Scientist: The target is a bacterial polymerase nucleotidyl transferase domain-containing protein: MDNYNQIYLAKIKEIILSIIDTKEYKVFLFGSRATKKFKRYSDVDIGLLGNKPVGNAYYKIINKIEESDIPYKVDIVDFALVDEQFKKIALEEIEIWNDPKYS

The starting nanobody is: QVQLQESGGGLVQAGSSLRLACAATGSFSSILLMGWYRQAPGKQRGMVAIILLGGTTYYADSVKGRFTISRDNAKNTVYLQMNSLKPEDTATYYCHAIVHERVGGVVVSNSYWGQGTQVTVSS

Folding the sequences together gives this model.
Amino acid sequence: MDNYNQIYLAKIKEIILSIIDTKEYKVFLFGSRATKKFKRYSDVDIGLLGNKPVGNAYYKIINKIEESDIPYKVDIVDFALVDEQFKKIALEEIEIWNDPKYS
Amino acid sequence: QVQLQESGGGLVQAGSSLRLACAATGSFSSILLMGWYRQAPGKQRGMVAIILLGGTTYYADSVKGRFTISRDNAKNTVYLQMNSLKPEDTATYYCHAIVHERVGGVVVSNSYWGQGTQVTVSS
């Protein structure tokens, strides 16, 4: 059961990292899946964080995920659109998928 | 386009409760994130509560235990239940949303703000 979820999470990660500029953007799980308070079919919440909005890559990611066989609702949030107070709280509990510091 | 319409504000005495509502209308696929922000005169707009599409919630420390954010997907509406109100909760409360919209078969994401609803708490 956990392997089934990990297969689809890996597919989501592969799609995102193949499109986003990994030298410029942190990519992470946040929300219920990052806090380990999720149910089996909970939404997947992905954060994208750089110094500027992601732009066209954001929409390419959304479209590619929608064309895929991924059975979850995947919510992708460009953290350039959220305010700093929410950003500070949300970044306290994340699972990092890409960090420009280490890529 | 998307519009956010807040309601439920008013003048109440300290210790009272209010429930704010924010309805999203217009052309959109889904609402990824909704939340409430507030701004008192002379202060910057600050986060109060956020709810993600998957139901995860975040609260400012000043409202934890007193305020509860929830949503009704059938009505595309988010609610803020505000209990044990204090004079320092006095502010204009703004609804915020990040939504997916379909434009010509392409999904885009945009940020929207409501016009605000006044909450005044007297002692």

Where do they meet?

Colleague: At a site combining a helical patch around the target's Phe86 and Ile89 with strands carrying Asp45, Asp75 and Val77. The binder's Leu33, Met47, Ile50 and Tyr58 gather around Phe86, while its CDR3 reaches the target's Leu81 and Tyr58. Both chains are numbered sequentially, without an antibody scheme. Every structure and outcome here is predicted rather than measured.

Scientist: What happens in the first trial, with Tyr58Ser and Ser109Asp in the binder?

Colleague: It is predicted to bind far worse, with no reliable pose. The binder's Tyr58 lies against the target's Phe86 and Ala90 and hydrogen-bonds to the Gly31 backbone. Serine probably cannot fill that space, while Asp109 would bring charge near the target's nonpolar Leu81. Either could be responsible.

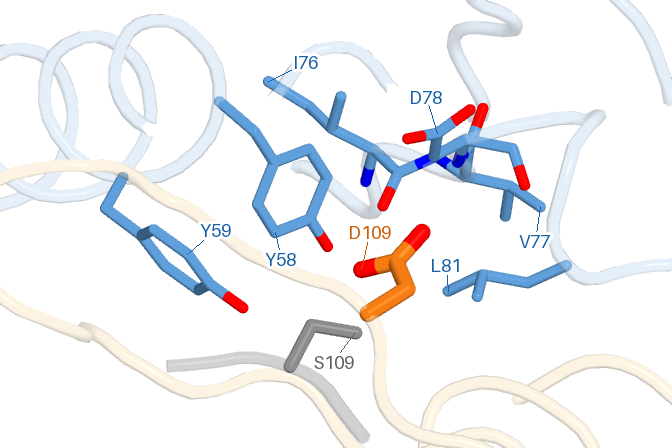
Ser109Asp overlaid on the earlier pose near target Tyr58 and Leu81, with old side chains gray, new ones orange and target residues blue. Throughout, dashed lines are the polar contacts of just the one model drawn; the discussion ignores those that don't recur across predictions.

Scientist: How about Leu32Tyr, Leu52Pro and Ile98Arg?

Colleague: That combination is computed to be highly unfavorable, and its placement is uncertain. Leu32 in CDR1 only grazes the target, but Leu52 in CDR2 rests on target Phe30 and Asp45, and Ile98 in CDR3 on Leu81 and Val82. Proline could distort CDR2, and arginine seems poorly suited to that greasy patch.

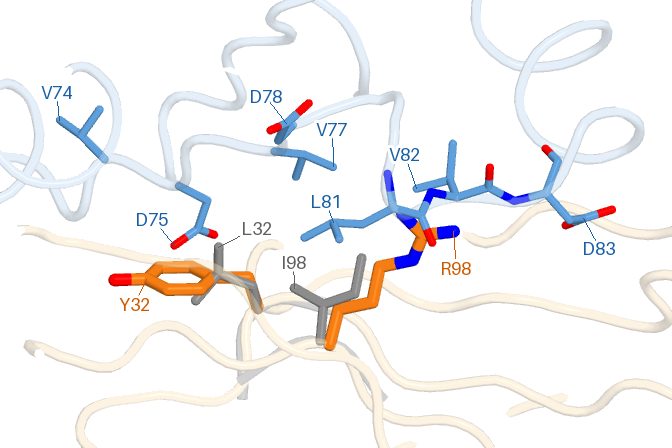
Ile98Arg and Leu32Tyr overlaid on the earlier pose near target Val77, Leu81 and Val82.

Scientist: And Leu32Gln with Leu52Tyr?

Colleague: They are expected to reduce affinity sharply, leaving no dependable model of the complex. Tyrosine may fit poorly where Leu52 meets target Phe30 and Asp45, though glutamine's polarity near Ile76 and Val77 could also matter.

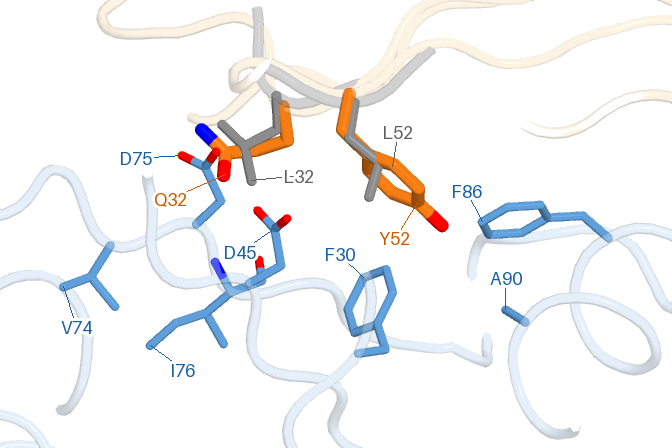
Leu52Tyr and Leu32Gln overlaid on the earlier pose near target Phe30, Asp45 and Ile76.

Scientist: What do Leu33Phe, Ile50Pro and Val108Pro do?

Colleague: The variant is predicted to bind worse. Positions 33 and 50 still touch the target's Phe86. Pro108 finds target Gly55, Tyr58 and Tyr59, where valine has no stable partner, and the binder's Arg102 also reaches that Tyr59. These gains don't explain the decline; perhaps the fit around Phe86 suffers.

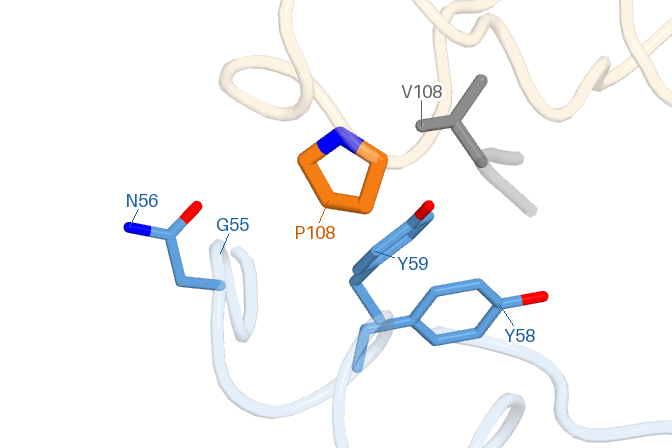
Val108Pro with target Gly55, Asn56, Tyr58 and Tyr59.

Scientist: What about Ile50Trp and His100Phe?

Colleague: The pair is predicted to be severely damaging, and no convincing pose emerges. Tryptophan may crowd the target's Phe86, where Ile50 sits. In CDR3, phenylalanine's side chain cannot reproduce the hydrogen bond from His100 to the target's Tyr58.

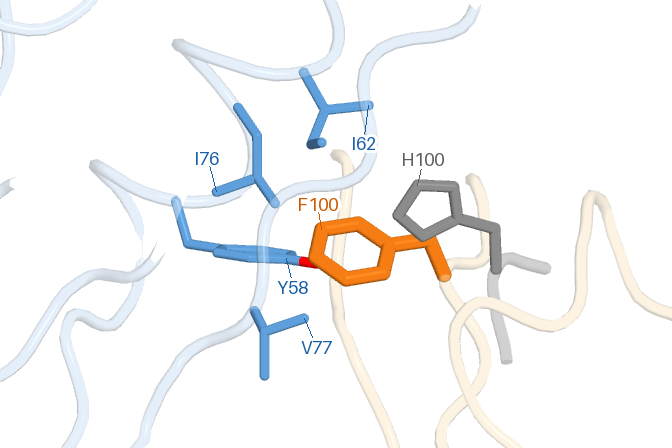
His100Phe overlaid on the earlier pose near target Tyr58 and Ile62.

Scientist: Next, Leu53Tyr with Ser109Phe?

Colleague: These are predicted to be tolerated, with essentially no change, so the starting design remains the current lead. Position 53 trades target Asp75 for Lys73. Phe109 settles against target Tyr58 and Leu81, whereas serine only brushes Leu81, and the binder's Arg102 meets target Tyr59. There seems to be room for rings, without net benefit.

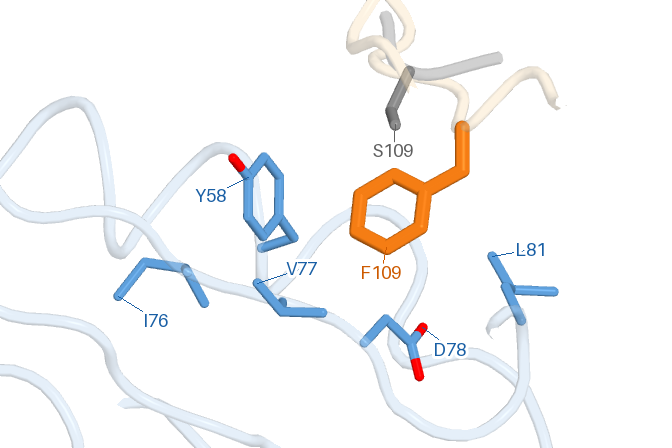
Ser109Phe near target Tyr58 and Leu81, with the old binder overlaid on the new pose.

Scientist: How do Leu32His, Leu33Gly and Arg102Tyr fare?

Colleague: They are computed to be strongly unfavorable, with the binding position unresolved. Glycine removes the side chain that Leu33 sets against target Phe86 and may loosen CDR1. That is a plausible cause, since Leu32 makes only glancing contact and Arg102 none consistently, but it isn't isolated.

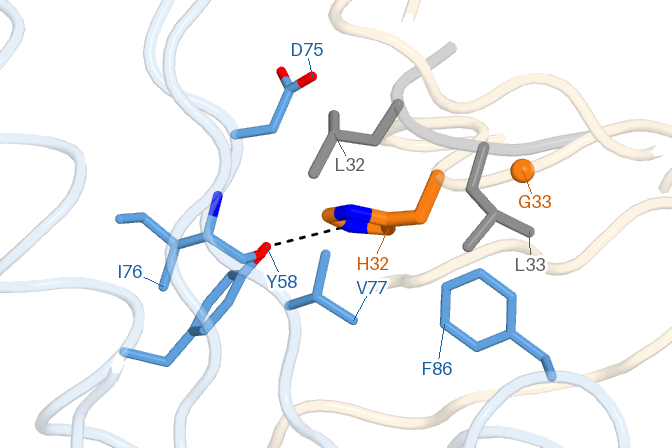
Leu32His and Leu33Gly with target Tyr58, Val77 and Phe86.

Scientist: And Tyr58Phe with Val107Pro?

Colleague: This design is predicted to bind better and becomes the current lead. Without the hydroxyl, the binder's residue 58 loses its hydrogen bond to target Gly31, but the ring now nestles among Phe30, Gly31, Phe86, Ile89 and Ala90. That largely nonpolar pocket appears to suit phenylalanine. Pro107 also leans on target Tyr59, which valine only skims, and Leu32 closes onto target Val77. Either mutation may contribute.

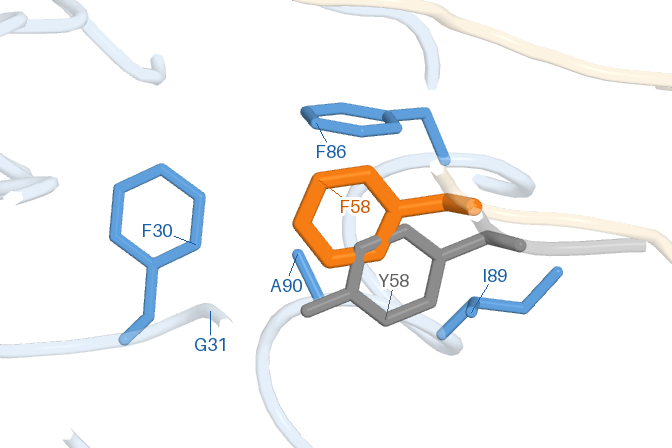
Tyr58Phe with target Phe30, Gly31, Phe86, Ile89 and Ala90.

Scientist: From there, what about Leu32Tyr and Gly55Ala?

Colleague: They are expected to reduce affinity. Tyr32 contacts the target's Tyr58 in place of Val77, possibly giving up a better aliphatic fit. Position 55 stays at the fringe of target Asp43, although alanine could strain a CDR2 turn that benefits from glycine's flexibility.

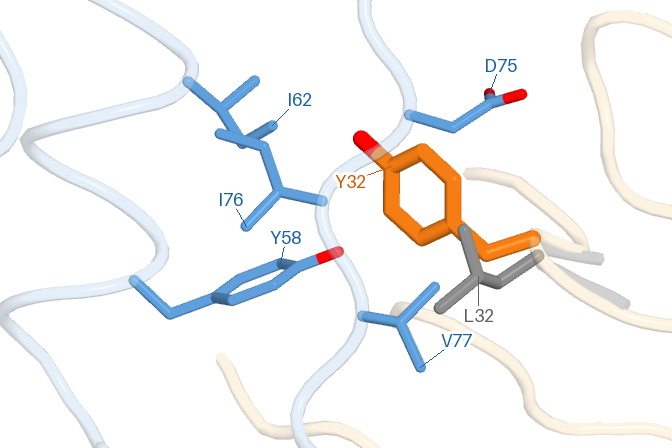
Leu32Tyr with target Tyr58, Ile76 and Val77.

Scientist: What comes of Leu32Arg, Leu52Tyr and Pro107Ile?

Colleague: The variant is predicted to bind much worse and cannot be placed reliably. All three mutations replace residues with nonpolar contacts: Leu32 on target Val77, Leu52 on Phe30 and Asp45, and Pro107 on Tyr59. Leu52Tyr has now accompanied two large declines, but each time Leu32 changes too.

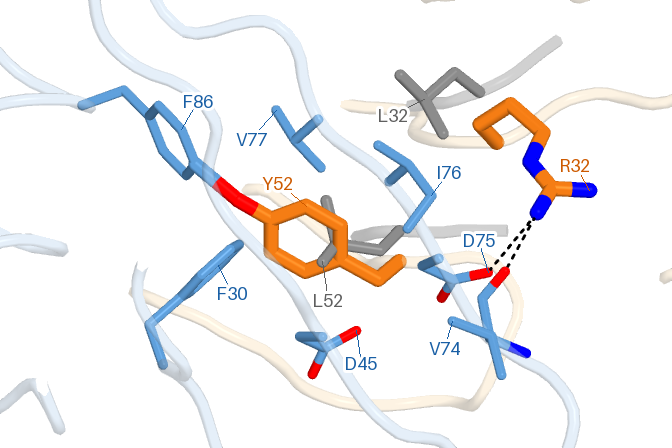
Leu52Tyr and Leu32Arg with target Phe30, Asp45 and Val77.

Scientist: And the binder's Leu53Asn, Thr56Ile and Tyr59Phe?

Colleague: Together they are computed to be unfavorable. In the current lead, Thr56 hydrogen-bonds to target Asp45. Isoleucine has no hydroxyl and lies against target Gly31 and Ser32 instead, while the binder's Phe58 loses Gly31. Positions 53 and 59 remain peripheral, and His100 gains target Tyr59. The missing hydrogen bond is a reasonable suspect.

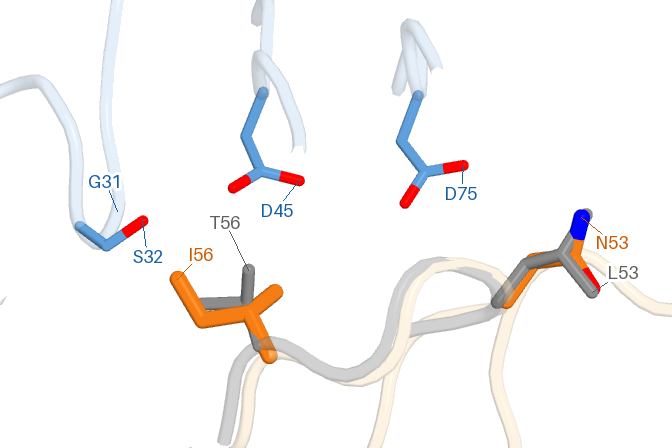
Thr56Ile and Leu53Asn with target Gly31, Ser32, Asp45 and Asp75.

Scientist: How does Ser30Lys with Ser109Asn turn out?

Colleague: It is predicted to be damaging. Lys30 in CDR1 only just reaches target Ile62 and Glu66, where serine has no steady contact. Asn109 keeps the hydrogen bond Ser109 makes to target Tyr59 in the current lead, and adds Leu81. The cost may lie elsewhere: Leu32 leaves target Val77, and His100 loses its hydrogen bond and packing with target Tyr58.

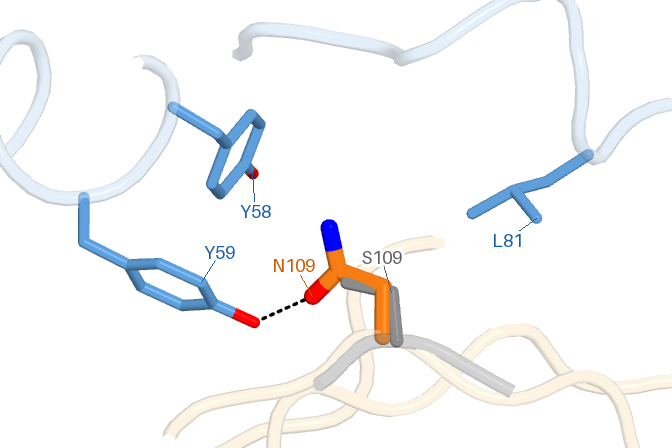
Ser109Asn with target Tyr58, Tyr59 and Leu81.

Scientist: What about Leu32Trp, Leu33Gln and Leu52His?

Colleague: Those are expected to reduce affinity greatly, and no trustworthy pose results. The three leucines cover the target's Val77, Phe86, Phe30 and Asp45. Bulkier or more polar replacements probably disrupt that continuous surface.

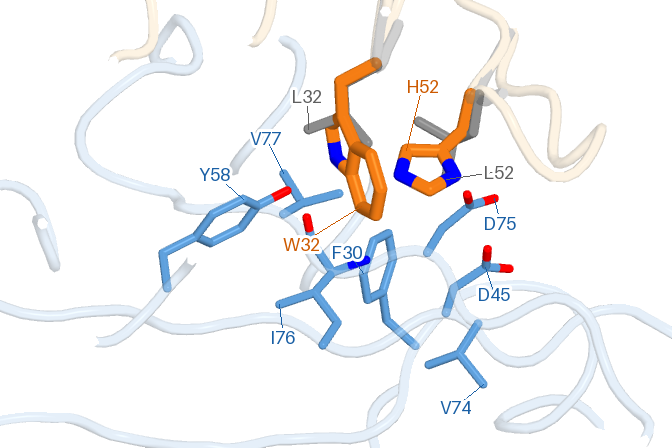
Leu32Trp and Leu52His overlaid on the earlier pose near target Phe30, Asp45 and Val77.

Scientist: And Phe28Asn, Gly54Phe and Ser111Pro?

Colleague: This set is predicted to be advantageous and becomes the current lead. Phe54 keeps glycine's backbone hydrogen bond to target Asp75 and spreads its ring over Asp43, Lys73, Val74 and Asp75. Even charged residues offer carbon surfaces to pack against. Pro107 gains target Asn56, Leu32 shifts from Val77 to target Tyr58, and His100 loses its hydrogen bond there. Phe54 is the likeliest contributor, since positions 28 and 111 have no stable contacts before or after, though they could shape the loops.

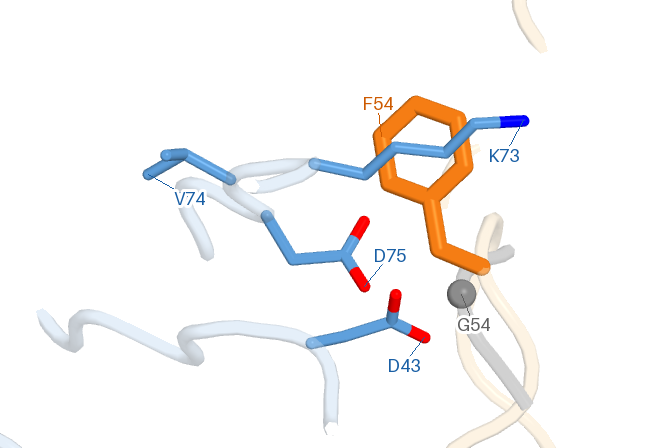
Gly54Phe with target Asp43, Lys73, Val74 and Asp75.

Scientist: What do Gly55Val and Glu101Arg bring?

Colleague: The design is predicted to bind worse, for reasons the contacts don't reveal. Position 55 still only grazes target Asp43, and position 101 keeps its backbone hydrogen bond to target Tyr59. Both replacements of Gly55 accompany declines, hinting at a backbone preference, but the charge reversal could also matter.

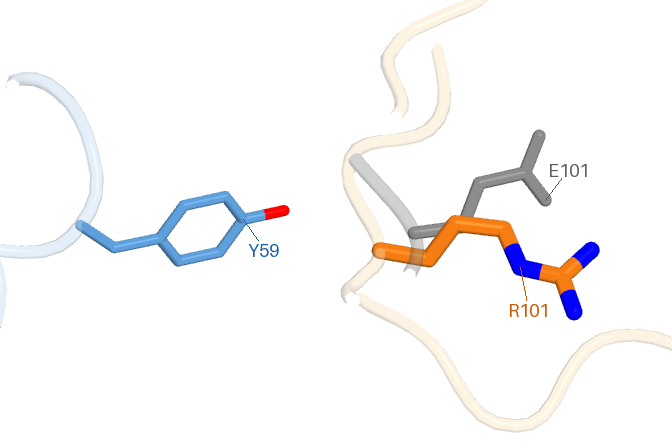
Glu101Arg with target Tyr59.

Scientist: How about Ser109Asn with Asn110Gly?

Colleague: That pair is expected to enhance affinity and is carried into the current lead. Position 109 touches target Leu81 before and after, while 110 has no lasting contact. Leu32 returns from target Tyr58 to Val77, and His100 gains a backbone hydrogen bond to target Tyr59, although Ile98 loses Val82 and Pro107 loses Asn56. Glycine may let CDR3 settle differently. Ser109Asn also appears in an unfavorable pair, so any benefit from it seems to depend on context.

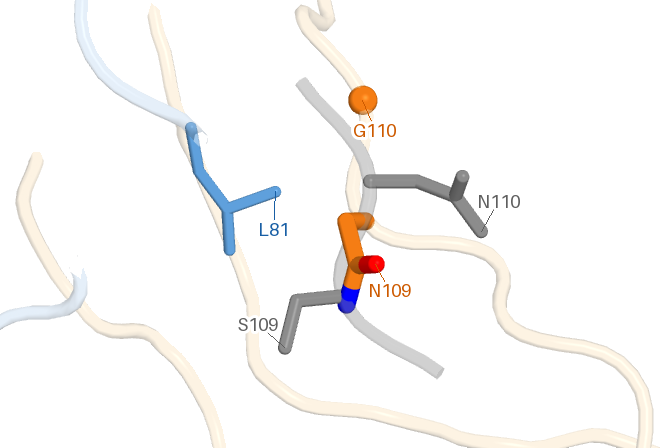
Ser109Asn and Asn110Gly with target Leu81.

Scientist: And Leu52Ala with Leu53Arg?

Colleague: They are computed to be very unfavorable. Arg53 forms a salt bridge with target Asp75, which leucine hardly reaches. But Ala52 only skims Asp45 and Asp75, giving up leucine's packing on Phe30, Asp45 and Val77, and Leu32 loses Val77 too. The salt bridge apparently cannot make up for the lost packing.

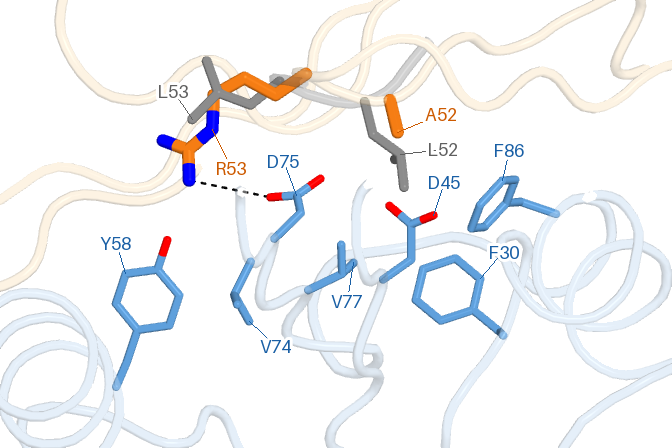
Leu52Ala and Leu53Arg with target Phe30, Asp45, Asp75 and Val77.

Scientist: Which design comes out best overall?

Colleague: The one carrying Phe28Asn, Gly54Phe, Tyr58Phe, Val107Pro, Ser109Asn, Asn110Gly and Ser111Pro. It is predicted to bind far better than the start, with a confidently modelled interface: QVQLQESGGGLVQAGSSLRLACAATGSNSSILLMGWYRQAPGKQRGMVAIILLFGTTFYADSVKGRFTISRDNAKNTVYLQMNSLKPEDTATYYCHAIVHERVGGVPVNGPYWGQGTQVTVSS

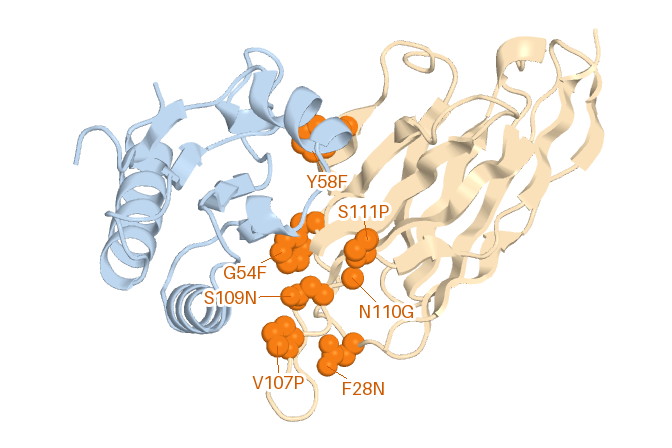
The final complex, with the target pale blue, the binder pale orange and side chains that differ from the start as orange spheres.

Scientist: So what does this target want from a binder?

Colleague: The predictions favor close nonpolar packing around its Phe86, supplied by the binder's Leu33, Met47, Ile50 and Phe58. They favor leucines at binder positions 32 and 52, both against target Val77, an aromatic ring at 54 over the Lys73 to Asp75 strand, and Ile98 against Leu81.

Hydrogen bonds surround that core: binder Tyr37 to target Asp83, Thr56 to Asp45, and backbone-mediated links from Arg45 and Met47 to Gln85, Phe54 to Asp75, and His100 and Glu101 to Tyr59. Binder position 109 appears more accommodating, and glycine at 110 may help.

Because the mutations come in groups, individual preferences remain inferences. Still, the predictions argue against replacing Leu32, Leu33, Ile50, Leu52 or Gly55, removing the ring at 58 or the hydroxyl at 56, and trading core packing for a salt bridge.